Substitutions in a minibinder against a Protochlamydia transferase domain protein

The target was a nucleotide-diphospho-sugar transferase domain-containing protein from Protochlamydia. The sequence used, which may represent a single domain, was: MAYTVVGYYTEQTSYAEEIQNLAASLKCFNLPMDLVGIPTQGSWQANTQYKAYFIKQMLIRHYPRDILYLDADARVQQYPALFDKADFDLAVFYWHNKELISSTLYFANNPKTFELVERWIACCFENLDIWDQKVLQYVIQESKDLNLSIKMLPPSYCQIFDLMQDEGEPVIEQFQASRRFKDEIDGTAD

The site was a mostly helical patch with adjoining loops, engaged by a 65-residue minibinder with this starting sequence: MDSVKILDELSEHLTEETSDEEFAKIVKELFPEYGFTDEEIYMLFKFAKSLVFENPGFLAEFKAQ

Predicted structure:
């Protein structure tokens, strides 16, 4: 089960530094990566659907390799061995067993996951004002017909640096740049 | 495999009426050296239809990345 780590960042923002930290952490573990800069003033900046579109692009580009999506402000702190022999279609983390966190997403590269991502894009288009993370959670719930094998990731694979310190040593840590750089990025809380 | 180049070439041979069997023949004619499996051909067909018909302009953006 070979996979590529994929992510994106907005160029000429504090996320450019965040993506360098992610890249350095991936290089430490020799993980193949495709990290993409997008323009600050491009149409993608205004499109609430970009994460889902990005993931679709990466599935196509890297086929037949699986993909591990990471937010730009993630860092790999230990080798992510759960993905070495992945026998699941999708791996996701539900915070408190209730709220899907889209900061770490694994997709096997197959017809079922491609259909799921297309449904995610379509549902985002129908619901432009809803956070893409919430849309994904809904789409997973409504896609039982796909018979996806879903791995529930342990907290260490999507570990929010300050809110989850009691979860032990992180494998994939989330540094939530939007919360750390609020006044520099947009002046609002995320 | 360079899916961008393969899909760019394949997209020029698609219509909305292209069948699975017609597409498989096109793939094997244009790219015999890859020895694509039936599953790989199926996925290439899904990708090509998505890029060409379901998201107009998406192929151009995909190629620019």
């Amino acid at each position: 089960m070979a996979y590529t780590v994929v992510g994106y960042y907005t160029e000429q923002t504090s996320y450019a530094e965040e993506i360098q930290n992610l890249a350095a952490s991936l290089k430490c573990f020799n993980l193949p990566m495709d990290l993409v800069g997008i323009p600050t003033q491009g149409s993608w900046q205004a499109n609430t659907q970009y994460k889902a579109y990005f993931i679709k692009q990466m599935l196509i580009r890297h086929y037949p390799r699986d993909i591990l999506y990471l937010d730009a402000d993630a860092r790999v702190q230990q080798y992510p061995a759960l993905f070495d022999k992945a026998d699941f279609d999708l791996a996701v983390f539900y915070w408190h067993n209730k709220e899907l966190i889209s900061s770490t997403l694994y997709f096997a590269n197959n017809p079922k996951t491609f259909e799921l991502v297309e449904r995610w894009i379509a549902c985002c288009f129908e619901n432009l004002d809803i956070w893409d993370q919430k849309v994904l959670q809904y789409v997973i719930q409504e896609s039982k017909d796909l018979n996806l094998s879903i791995k529930m990731l342990p907290p260490s694979y999507c570990q929010i640096f300050d809110l989850m310190q009691d979860e032990g040593e992180p494998v994939i840590e989330q540094f939530q740049a939007s919360r750390r750089f609020k006044d520099e990025i947009d002046g609002t809380a995320d | 495999m360079d899916s961008v180049k393969i899909l760019d070439e394949l997209s020029e041979h698609l219509t909305e009426e292209t069948s699975d069997e017609e597409f498989a023949k096109i793939v094997k004619e244009l790219f015999p050296e890859y020895g694509f499996t039936d599953e790989e051909i199926y996925m290439l067909f899904k990708f090509a239809k998505s890029l060409v018909f379901e998201n107009p302009g998406f192929l151009a953006e995909f190629k620019a990345q």

On the target, one helical stretch presented Tyr53, Lys56, Gln57, Ile60 and Arg61, and another presented Phe114 and Glu118, while loops contributed Tyr63, Asn110 and Pro111. The binder met this surface mainly through helices 3 and 4, with further contacts from its two ends. All structures and all differences in binding described here came from computation, not from measurement. Each mutant was built on, and compared with, the best design up to that point, termed the baseline.

The double mutant K46L/F62L outperformed the starting design in silico. In binder helix 3, Lys46 had rested against target Phe114, and leucine kept that contact while also reaching Pro111. In helix 4, Phe62 had lain against target Ile60 and Arg61, whereas Leu62 met Gln57 and Ile60. Binder Ser3 lost its hydrogen bond to the backbone of target Arg61. Leucine plausibly suited the nonpolar rings of Pro111 and Phe114 better than a charged lysine, but neither substitution was tested alone. Both were carried into the baseline.

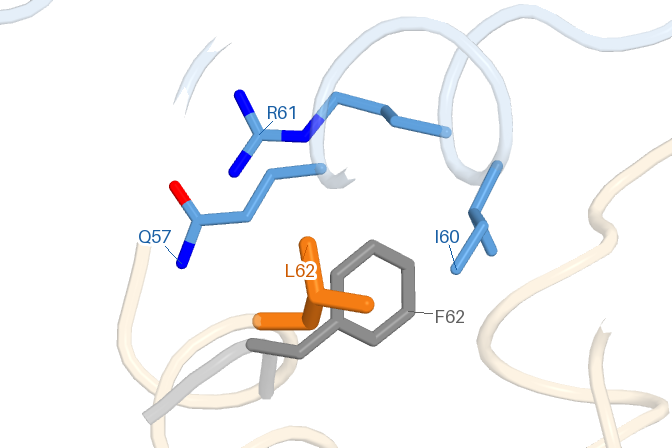
The F62L substitution, with the old side chain in gray, the new one in orange, and target Gln57, Ile60 and Arg61 in blue. Throughout, dashed lines are the polar contacts of just the one model drawn; the text goes by what most predictions agree on, which may be fewer bonds.

F47T/L62T ranked far lower than this baseline. Phe47, in binder helix 3, had spanned target Ile60, Tyr63 and Phe114, and Leu62 had also covered Ile60. The mutant could not be placed reliably on the target, so its contacts were unknown. Short, polar threonines probably left this hydrophobic surface poorly covered, and their β-branching may also have weakened the helices, although the share of each substitution was unresolved.

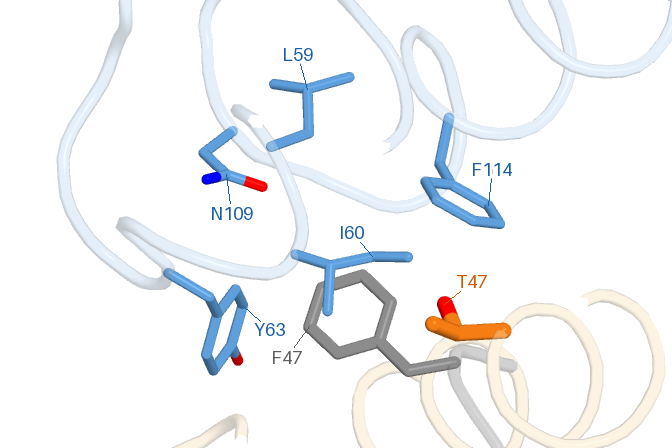
Binder F47T among target Leu59, Ile60, Tyr63, Asn109 and Phe114.

The single substitution Y42A was predicted to bind much worse. Tyr42 of binder helix 3 had leaned on target Pro111, and no trustworthy model of the complex emerged with alanine in its place. Aromatic rings stack favorably against proline, and a methyl group was probably too small to replace that interaction.

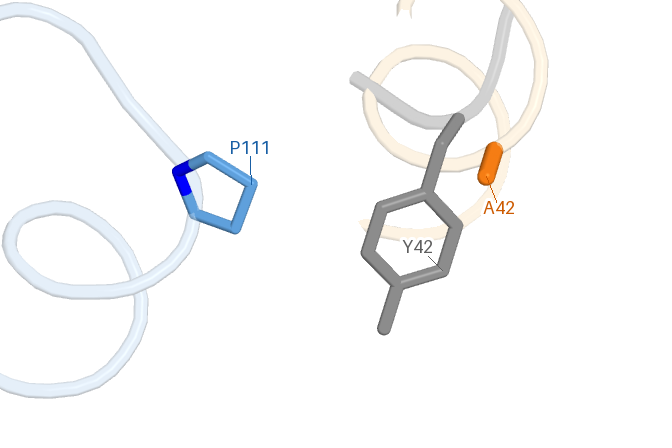
Y42A next to target Pro111, with the mutant superimposed on the baseline pose.

With V52F, also in helix 3, the design scored far below the baseline. Neither valine nor phenylalanine made a persistent contact with the target, yet the binder adopted a different pose. Direct contacts therefore did not explain the result. One possibility was that the bulky ring disturbed the packing of the binder's own helices.

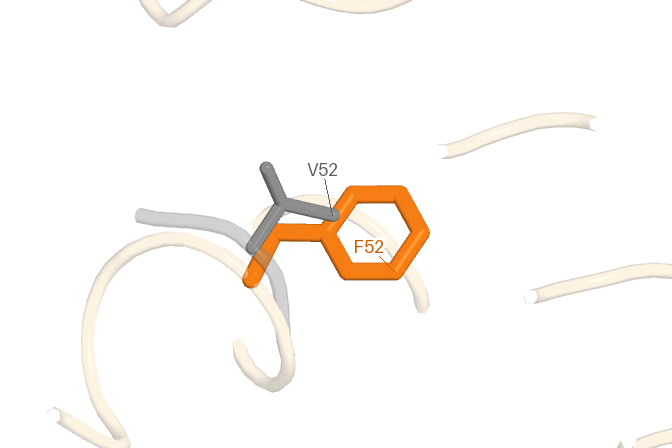
The V52F site, with the baseline binder superimposed on the mutant pose and no target residue near enough to draw.

E61F was predicted to destabilize the complex markedly. Glu61, in binder helix 4, had only grazed target Trp44, Tyr53 and Gln57, and the mutant had no well-defined binding mode. Such light contacts did not account for so large an effect. The neighboring aromatic residues might have seemed suitable partners for phenylalanine, but a rigid ring may have fitted this edge less readily than a flexible, polar side chain.

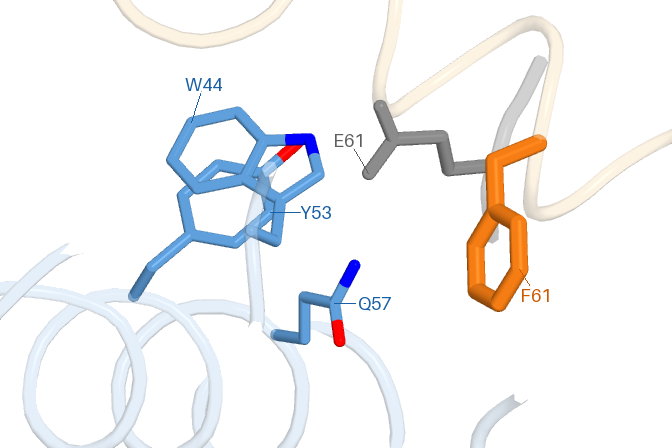
E61F overlaid on the baseline pose near target Trp44, Tyr53 and Gln57.

The E39A mutant ranked about level with the baseline. Glu39 in binder helix 3 had made only glancing contact with target Tyr63 and Pro111, and alanine still brushed Tyr63. The carboxylate thus appeared to contribute little at this peripheral position. The substitution was not retained.

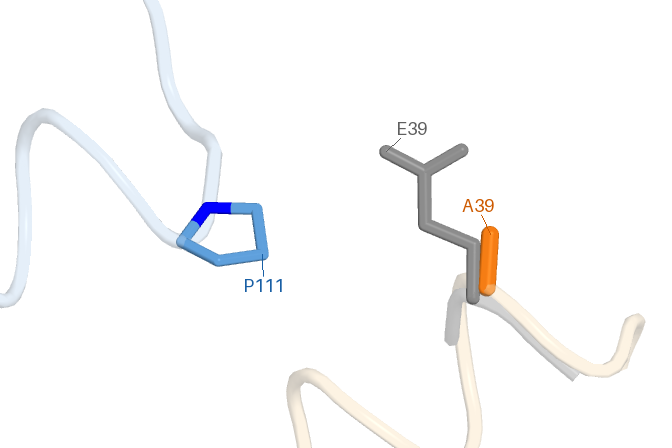
Binder E39A and target Pro111.

F47W underperformed in silico by a wide margin. Where binder Phe47 had nestled among target Ile60, Tyr63 and Phe114, tryptophan yielded no dependable placement of the binder. Aromatic character alone was evidently not enough, and the larger indole may have been too bulky for the space. Together with the earlier threonine-containing mutant, this suggested a close fit to the size and shape of phenylalanine.

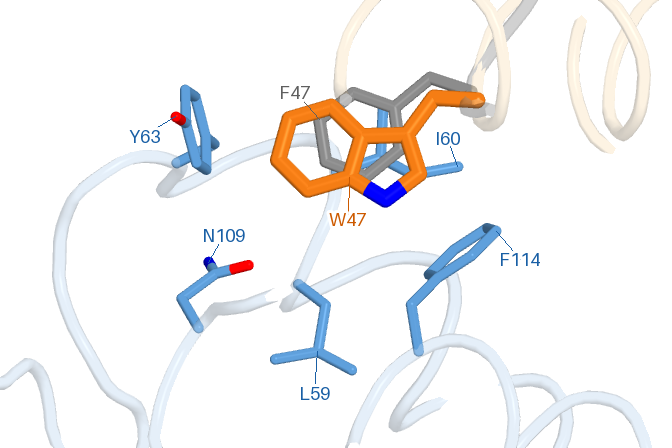
F47W superimposed on the baseline pose, surrounded by target Leu59, Ile60, Tyr63, Asn109 and Phe114.

For N55E, predicted binding was essentially unchanged. Asn55, in the loop between binder helices 3 and 4, had been hydrogen bonded to target Lys56 in the starting design but scarcely reached it in the baseline. Glutamate formed a salt bridge with Lys56 and lay against target Tyr53. The cost of desolvating the charges and ordering a flexible side chain may have offset these new interactions, as often happens at protein surfaces. Asparagine was kept.

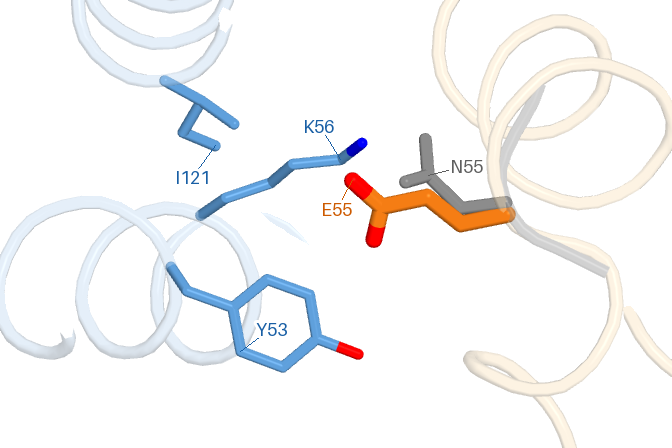
Binder N55E with target Tyr53, Lys56 and Ile121.

The pair L46F/N55D scored far below the baseline. Binder Leu46 had touched both target Pro111 and Phe114, but phenylalanine retained only Pro111. In the binder loop, Asp55 merely skimmed target Tyr53 and did not make the Lys56 salt bridge seen with the longer glutamate. Because position 55 had already tolerated a negative charge, the lost Phe114 contact was a reasonable suspect, though an effect of aspartate on the loop could not be excluded.

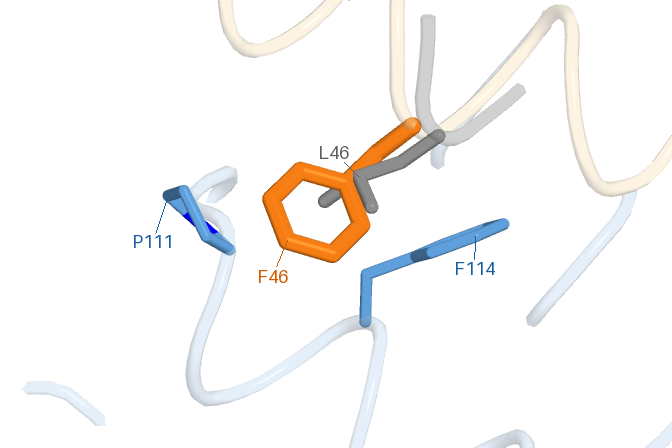
The L46F substitution beside target Pro111 and Phe114.

L51A was predicted to bind much better than the baseline. Leu51 in binder helix 3 had pressed against target Ile60, which alanine hardly reached. New contacts appeared farther along the binder: the backbone of Leu62 formed a hydrogen bond with target Arg61, and Gln65 settled against target Val36. Removing bulk may have relieved crowding around Ile60, which binder Phe47, Phe58 and Leu62 also contacted, and so let the C-terminal end seat more closely. L51A joined K46L/F62L in the baseline.

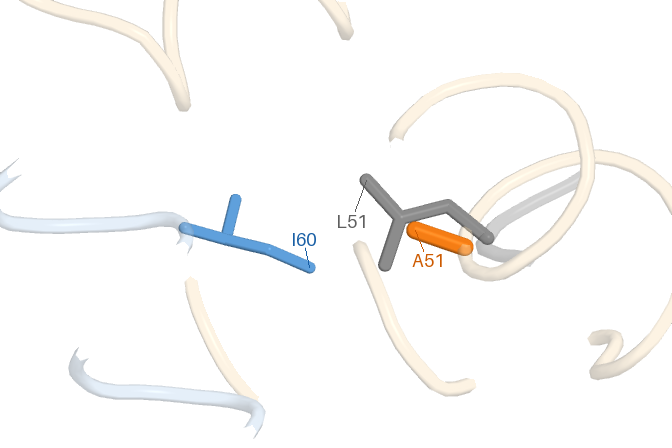
Binder L51A facing target Ile60.

Introducing L7P gave a design that ranked far lower. Leu7 in binder helix 1 had been in marginal contact with target Ile60, while proline made no lasting contact and the pose shifted. Binder Ser3 lost its hydrogen bond to the target Ile60 backbone, and binder Ser50 lost one to target Glu118. Binder Val4 moved from target Arg61 to Tyr63. New contacts, from binder Glu39 to target Pro111 and a salt bridge from binder Glu54 to target Lys56, did not compensate. Proline lacks the amide hydrogen needed for helical hydrogen bonding, so it probably distorted helix 1.

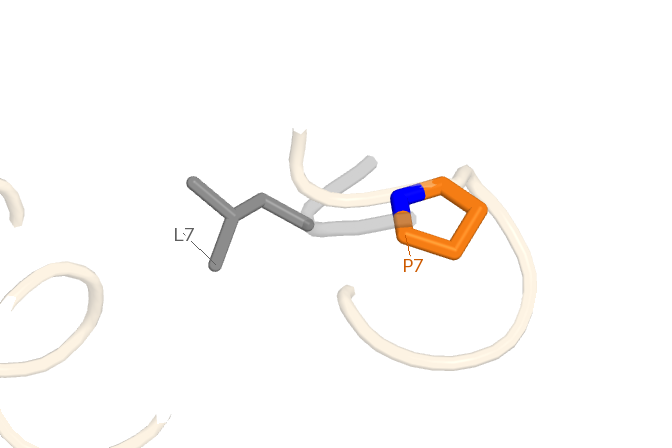
The L7P site, with the baseline binder overlaid on the mutant pose and no target residue within drawing range.

M43I/A51M was predicted to destabilize the complex severely. Both substitutions lay in binder helix 3, where Met43 had fitted against target Tyr63, Asn110 and Pro111, and Ala51 had left room beside target Ile60. No reliable bound arrangement was found. Branched isoleucine may have lacked the reach and flexibility of methionine, and Met51 may have restored the crowding inferred for leucine. Either or both could have been responsible.

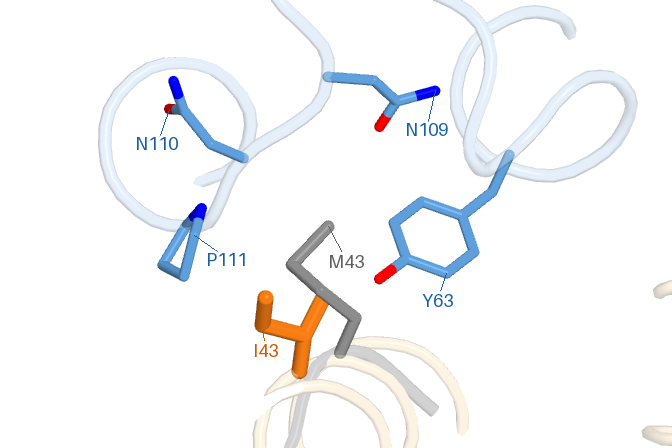
M43I placed on the baseline pose, with target Tyr63, Asn109, Asn110 and Pro111.

The combination M43Q/Q65W greatly underperformed the baseline in silico. The binder's C-terminal Gln65 had contacted target Val36 and formed hydrogen bonds with Gln57 and Arg61, an arrangement that tryptophan was unlikely to reproduce. At binder position 43, glutamine kept roughly the length of methionine but brought a polar amide to the rings of target Tyr63 and Pro111. The mutant's position on the target was uncertain, and the two effects could not be separated.

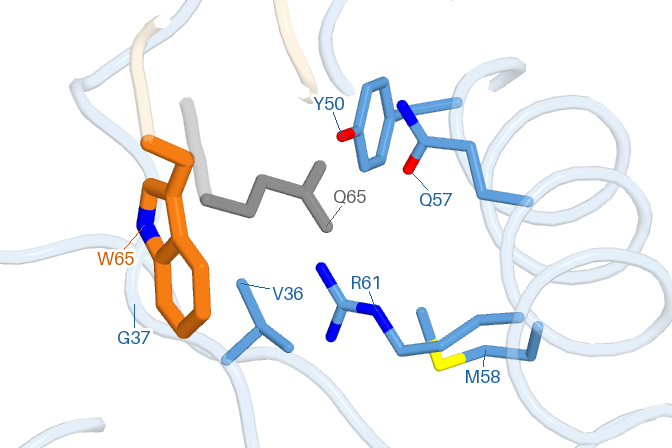
Q65W superimposed on the baseline pose among target residues including Val36, Gln57 and Arg61.

E40L ranked much lower than the baseline. Glu40 in binder helix 3 had lain alongside target Tyr63, and the leucine mutant gave no convincing complex. Since leucine can also pack against tyrosine, that contact alone offered no explanation. The charge may have helped to keep this part of the helix solvated and suitably oriented.

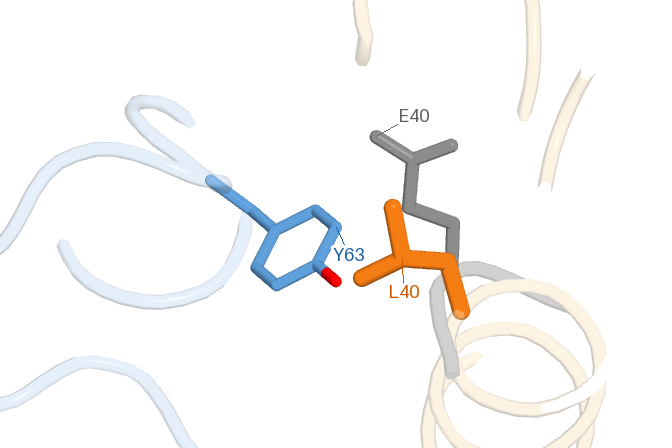
E40L beside target Tyr63, shown on the baseline pose.

The F58M mutant scored above the baseline. Phe58 in binder helix 4 had contacted target Tyr53, Lys56, Gln57 and Ile60, and methionine kept all of these except Ile60. Target Gln57 exchanged its hydrogen bond with binder Gln65 for one with binder Glu61, while Gln65 came to rest against target Arg61. The slimmer, more flexible methionine may have followed the target helix more closely and further eased crowding at Ile60. The substitution was retained.

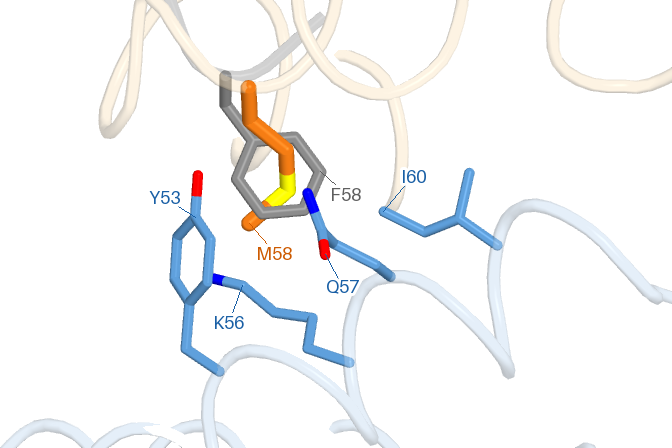
Binder F58M with target Tyr53, Lys56, Gln57 and Ile60.

The best design overall carried K46L/L51A/F58M/F62L. It ranked far higher than the starting design, and its interface was predicted with confidence. Its sequence was: MDSVKILDELSEHLTEETSDEEFAKIVKELFPEYGFTDEEIYMLFLFAKSAVFENPGMLAELKAQ

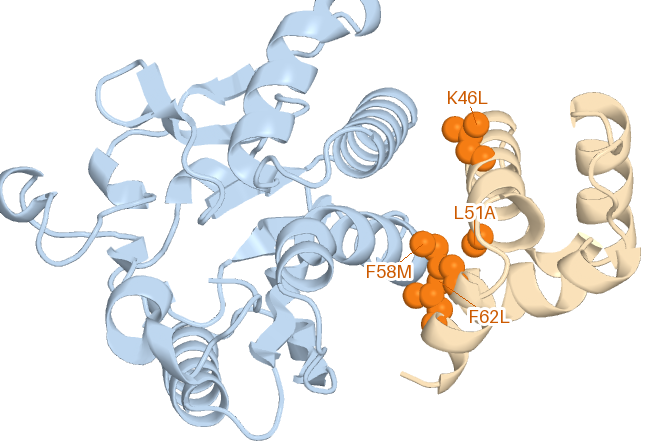
The whole final complex, with the target in pale blue, the binder in pale orange, and side chains that differ from the start as orange spheres.

Taken together, the predictions favored a closely fitted hydrophobic face on binder helix 3. Phe47 lay among target Ile60, Tyr63 and Phe114, and the ring of binder Tyr42 covered target Pro111. Aliphatic side chains of moderate size completed the surface, with methionine preferred to phenylalanine at binder position 58 and, on evidence from double mutants only, methionine at 43 and leucine at 46 and 62. Position 51 was best kept small, as alanine.

Around this core, the favored design kept polar binder residues: Ser3 bonded to the target Ile60 backbone, Ser50 to target Lys56 and Glu118, Glu61 to target Tyr53 and Gln57, and Gln65 to target Arg61, with Glu40 beside target Tyr63. Removing the charge at binder position 39 or adding a salt bridge from position 55 brought no predicted benefit. The predictions disfavored proline in helix 1, truncation of Tyr42, larger aromatic side chains at positions 47 and 52, and hydrophobic replacements for the glutamates at 40 and 61.